Substitutions in a nanobody designed against dihydroxyacetone kinase subunit L

The target was dihydroxyacetone kinase subunit L from Propionibacteriaceae.

Target sequence: MVSRLGVIQGWLAIANTAFGANAGYLDRLDRAIGDGDHGTNMARGFSGAAELDPGSYDSPQQLLRQVGMHLLGSIGGASGALYGTFFLTLASRWSSEMNTPRLAAAMRAARDAVQARGRAEVGDKTLVDALHAAVCSLEAEDSETPIREAISRAAEAAQAASQGVRDAVAKRGRAALLGEATVGHLDPGAESMTILFQAAARHLG

Starting nanobody, numbered sequentially like the target: QVQLQESGGGLVQAGGSLRLSCAASGNSSLFYNMGWYRQAPGKEREFVAAITRKGDTYYADSVKGRFTISRDNAKNTVYLQMNSLKPEDTAVYYCASGYGFYWGQGTQVTVSS

All structures and outcomes described here were computed, and no affinity was measured.

The first step, Y99M in the binder's CDR3, was strongly disfavored by the calculation. Y99 had lain against target Y25, Q159, T194, I195 and Q198, and had hydrogen-bonded to target E191 and, through its backbone, to N22. The methionine variant yielded no reliable pose, so its contacts could not be read. A flexible side chain with neither ring nor hydroxyl probably could not anchor the loop, and the starting design remained the incumbent.

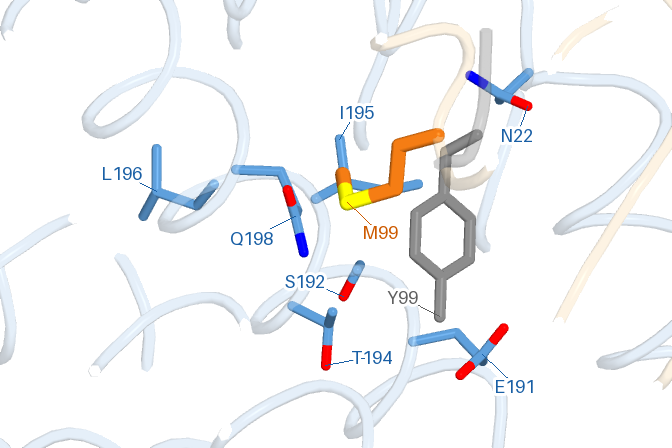
Y99M laid onto the earlier pose near target N22, E191, I195 and Q198, with the old side chain gray, the new one orange and target residues blue. Only one of the repeated predictions is pictured each time, with dashes for its possible hydrogen bonds; the description keeps to bonds found in a majority of the models.

With N33R in CDR1, predicted affinity was much higher. The asparagine had hydrogen-bonded to target Y25, Q163 and E191. The arginine kept a hydrogen bond to Y25, packed against it and formed a salt bridge with E191. A positive charge near that carboxylate plausibly accounted for the gain, which came although binder K54 lost its contacts with target R166 and D167. This variant became the incumbent.

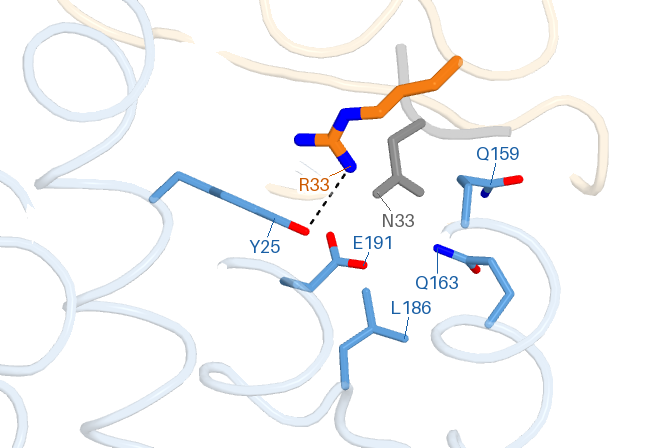
N33R with target Y25, Q163 and E191.

The next step, L30F+Y58E, was predicted to stabilize the complex. In CDR1, L30 had made no lasting contact, whereas F30 reached target R202. In CDR2, E58 preserved the tyrosine's packing on target Y25 and L186 and added salt bridges to R28 and R166, as suits an acid beside a basic patch. Binder R33 meanwhile lost its hold on target Y25. This step alone could not divide the credit between the substitutions, and both were carried forward.

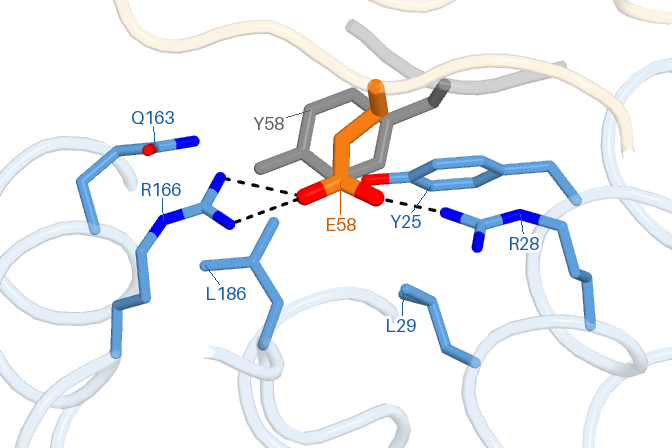
Y58E with target Y25, R28, L186 and R166.

Y59W in CDR2 left predicted affinity essentially unchanged. Tyrosine and tryptophan alike hydrogen-bonded to target R28 through the backbone, which probably explains why the identity of the ring mattered little. The incumbent kept Y59.

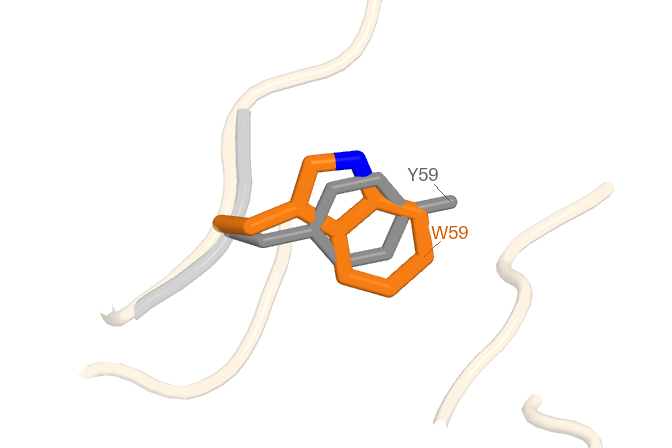
Y59W, with no target residue near enough to be drawn.

G100A in CDR3 was predicted to destabilize the complex greatly and was discarded. The glycine had made no stable contact, and the alanine only grazed target A21 and N22. Elsewhere, framework Y37 lost its hydrogen bond and packing with target N22, and framework F47 left target Y25, while binder S29 and Y32 gained contacts with target E156 and Q163. The added methyl group may have shifted the binder, or the loop may have needed a backbone conformation that glycine adopts more easily.

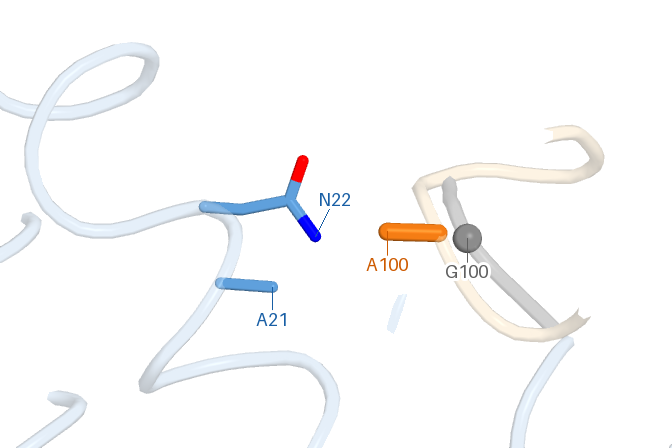
G100A with target A21 and N22.

The calculation strongly disfavored the reversion E58Y. The tyrosine still packed on target Y25 and L186, but the salt bridges to R28 and R166 disappeared, and a new one between binder D61 and target R28 did not make up for them. Because F30 was still present, this step isolated the value of E58, which stayed in the incumbent.

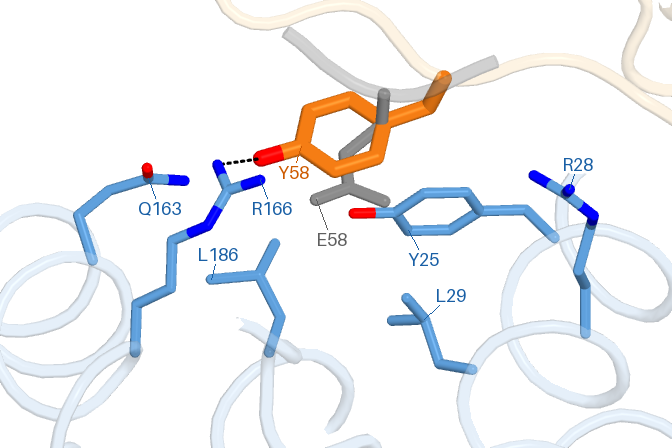
E58Y with target Y25, R28, L186 and R166.

F101I+Y102N, in CDR3, was neutral in the calculation. F101 had contacted target I14, A18, I195, Q198, A199 and R202, of which the smaller isoleucine reached only Q198 and R202. At binder position 102, packing on R202 gave way to a hydrogen bond with it. New backbone hydrogen bonds, from binder F47 to target A21 and from binder Y99 to target Q198, may have offset the lost packing. Neither substitution was kept.

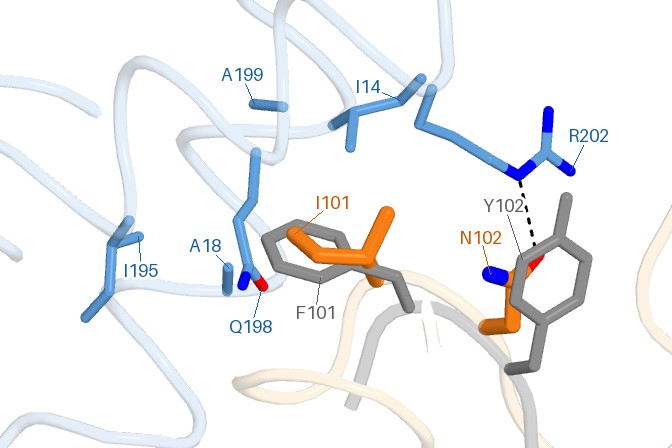
F101I+Y102N with target I14, A18, Q198 and R202.

Predicted affinity was far lower for F30Q+Y99T, and the pair was rejected. The variant could not be placed dependably on the target. It lacked both the ring that had rested on target R202 and the tyrosine that had bridged target Y25, E191 and the helix around I195. The earlier result with Y99M made the loss of Y99 the likelier cause, although F30Q may have contributed.

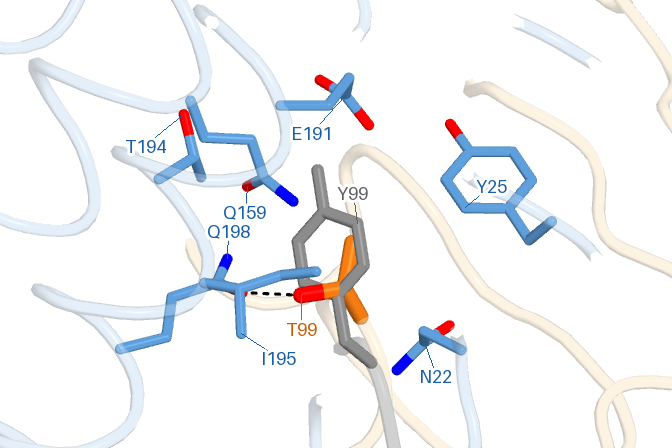
Y99T with target N22, Y25, E191, I195 and Q198.

T52I+E58N, in CDR2, was disfavored by the calculation. I52 packed on target Q163, which the threonine had only brushed. N58 kept contact with target Y25 but lost L186, and offered a neutral hydrogen bond to R28 in place of the salt bridges to R28 and R166. Binder D56 paired with R166 instead. The missing charge at position 58 was a plausible cause, but the substitutions were not separated, and the incumbent stood.

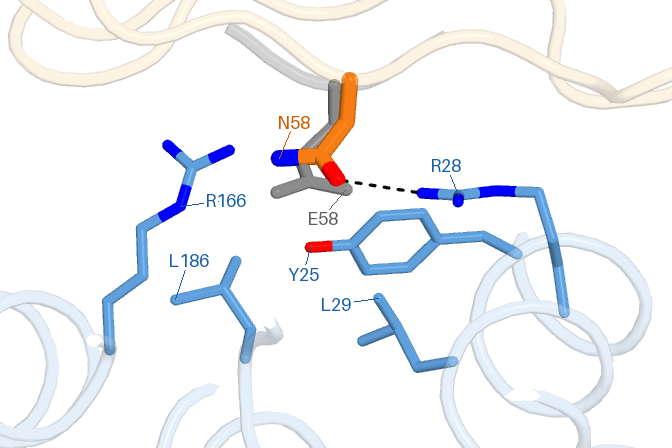
E58N with target Y25, R28, L186 and R166.

R33F was predicted to cause a large destabilization. In the incumbent, R33 made only marginal contact with target Y25, Q159 and E191. The phenylalanine packed on Y25, while binder E58 lost contact with target L186 and binder D61 with target R28. These changes did not readily explain the size of the effect. The arginine, which was retained, may have complemented the charge of E191 even without a persistent salt bridge.

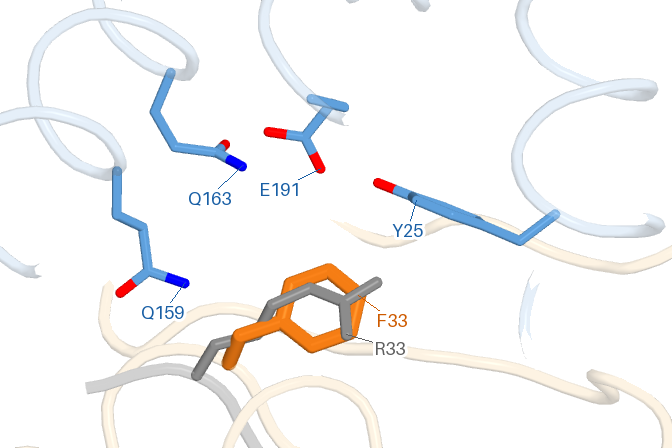
R33F with target Y25, Q159 and E191.

For E58M, predicted affinity was much lower. Methionine reproduced the packing on target Y25 and L186 but could not pair with R28 or R166. As with tyrosine, binder D61 took up a salt bridge to R28 without rescuing the outcome. Packing alone appeared insufficient here, and E58 remained.

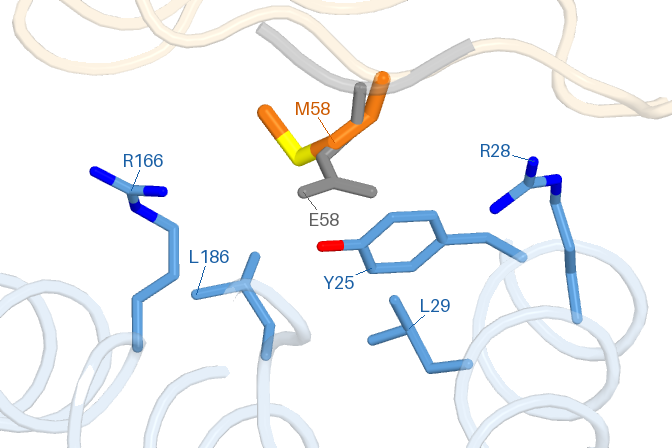
E58M with target Y25, R28, L186 and R166.

E58Q was predicted to destabilize the complex, though less severely than tyrosine or methionine. Glutamine, nearly identical to glutamate in shape, retained the packing on target Y25 and L186 and hydrogen-bonded to R28, but formed no salt bridge. This comparison gave the clearest indication that the negative charge itself mattered, with a neutral amide recovering only part of its benefit. The incumbent was unchanged.

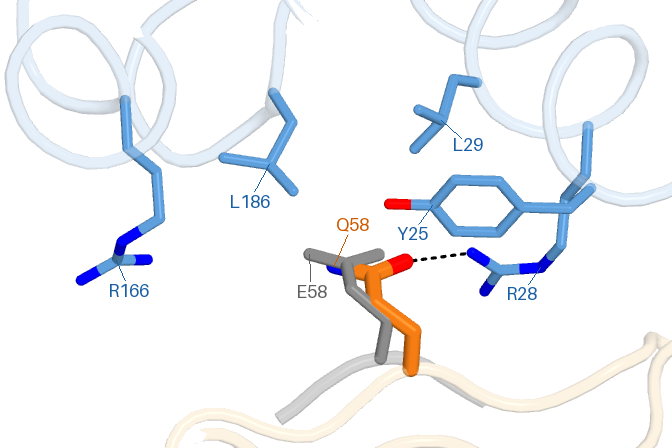
E58Q with target Y25, R28, L186 and R166.

F101I alone made no appreciable difference to predicted affinity and was not adopted. The isoleucine lost contact with target A18 and I195, but kept I14, Q198, A199 and R202, along with the backbone hydrogen bond to R202. This site thus seemed to accept an aliphatic side chain as readily as a phenyl ring.

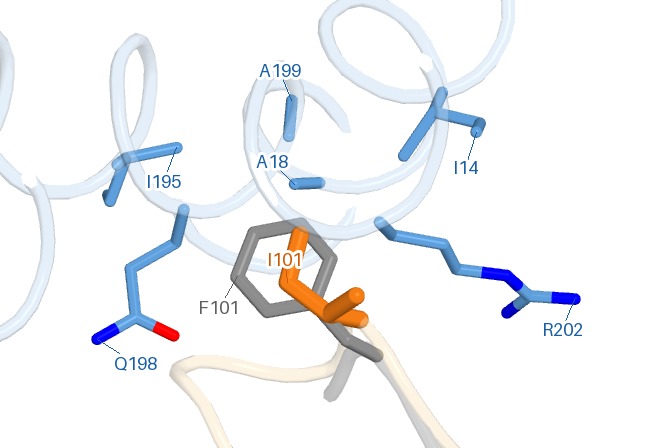
F101I with target I14, A18, I195, Q198 and R202.

D56S in CDR2 was favored by the calculation. The aspartate had made only glancing contact with target Q163 and R166, whereas the serine hydrogen-bonded to R166. Binder F30 also gained packing on target Q198. With binder E58 already paired to R166, a neighboring acid may have added little while being costly to desolvate, leaving a small hydroxyl the better partner. The variant became the incumbent.

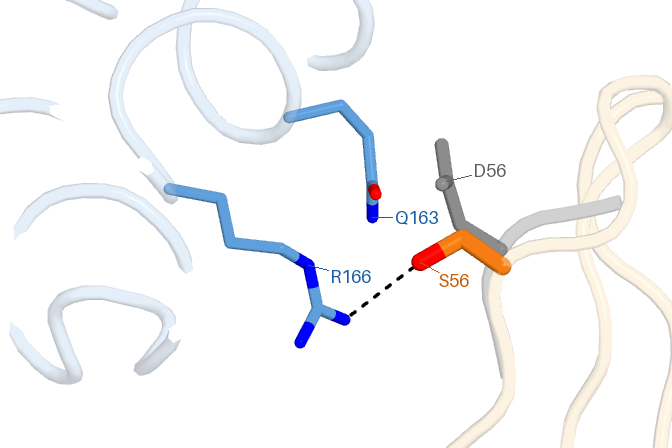
D56S with target Q163 and R166.

F30I+F101Y lowered predicted affinity and was set aside. F30 had packed on target Q198, A201 and R202, and I30 sustained none of this. Y101 preserved the phenylalanine's contacts and added a hydrogen bond to the backbone of target I195. Binder S29 and T52 lost their respective contacts with target S152 and Q163. The contacts pointed to F30I as the more damaging substitution, but neither was tested alone.

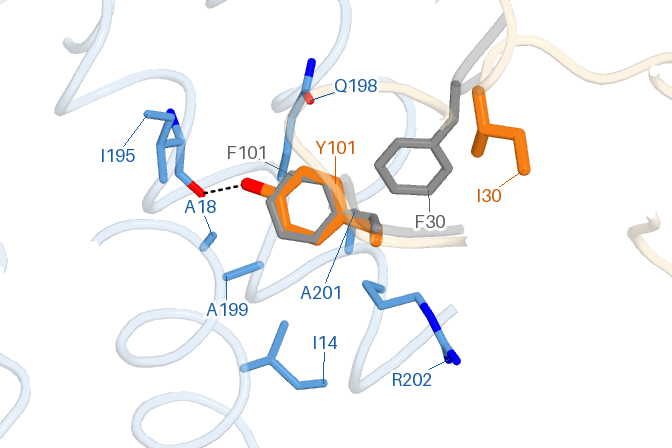
F30I+F101Y with target I14, I195, Q198, A201 and R202.

The best design overall therefore carried L30F+N33R+D56S+Y58E. Its predicted affinity was much higher than that of the starting nanobody, and its interface was modelled with confidence.

Final sequence: QVQLQESGGGLVQAGGSLRLSCAASGNSSFFYRMGWYRQAPGKEREFVAAITRKGSTEYADSVKGRFTISRDNAKNTVYLQMNSLKPEDTAVYYCASGYGFYWGQGTQVTVSS

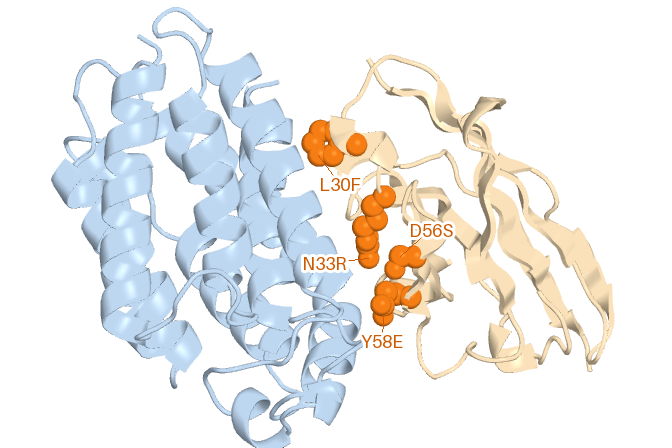
The final complex, with the target pale blue, the binder pale orange and the side chains that differ from the start as orange spheres.

Taken together, the predictions favored a binder that combined aromatic packing with well-placed charges. Binder Y99 appeared to be the central anchor, lying against target Y25, T194, I195 and Q198 and hydrogen-bonding to E191, with glycine preferred beside it at position 100. Binder position 58 called for glutamate to meet target R28 and R166, position 33 for arginine near target E191, and position 56 for serine rather than another acid. Phenylalanine at binder position 30, against target Q198, A201 and R202, was also preferred, although its contribution was never isolated. Position 101 accepted phenylalanine or isoleucine against target I14 and A199, and position 59 accepted tyrosine or tryptophan. The changes to avoid, according to the predictions, were removing the tyrosine at 99, adding even a methyl group at 100, and trading the charge at 33 or 58 for a neutral side chain.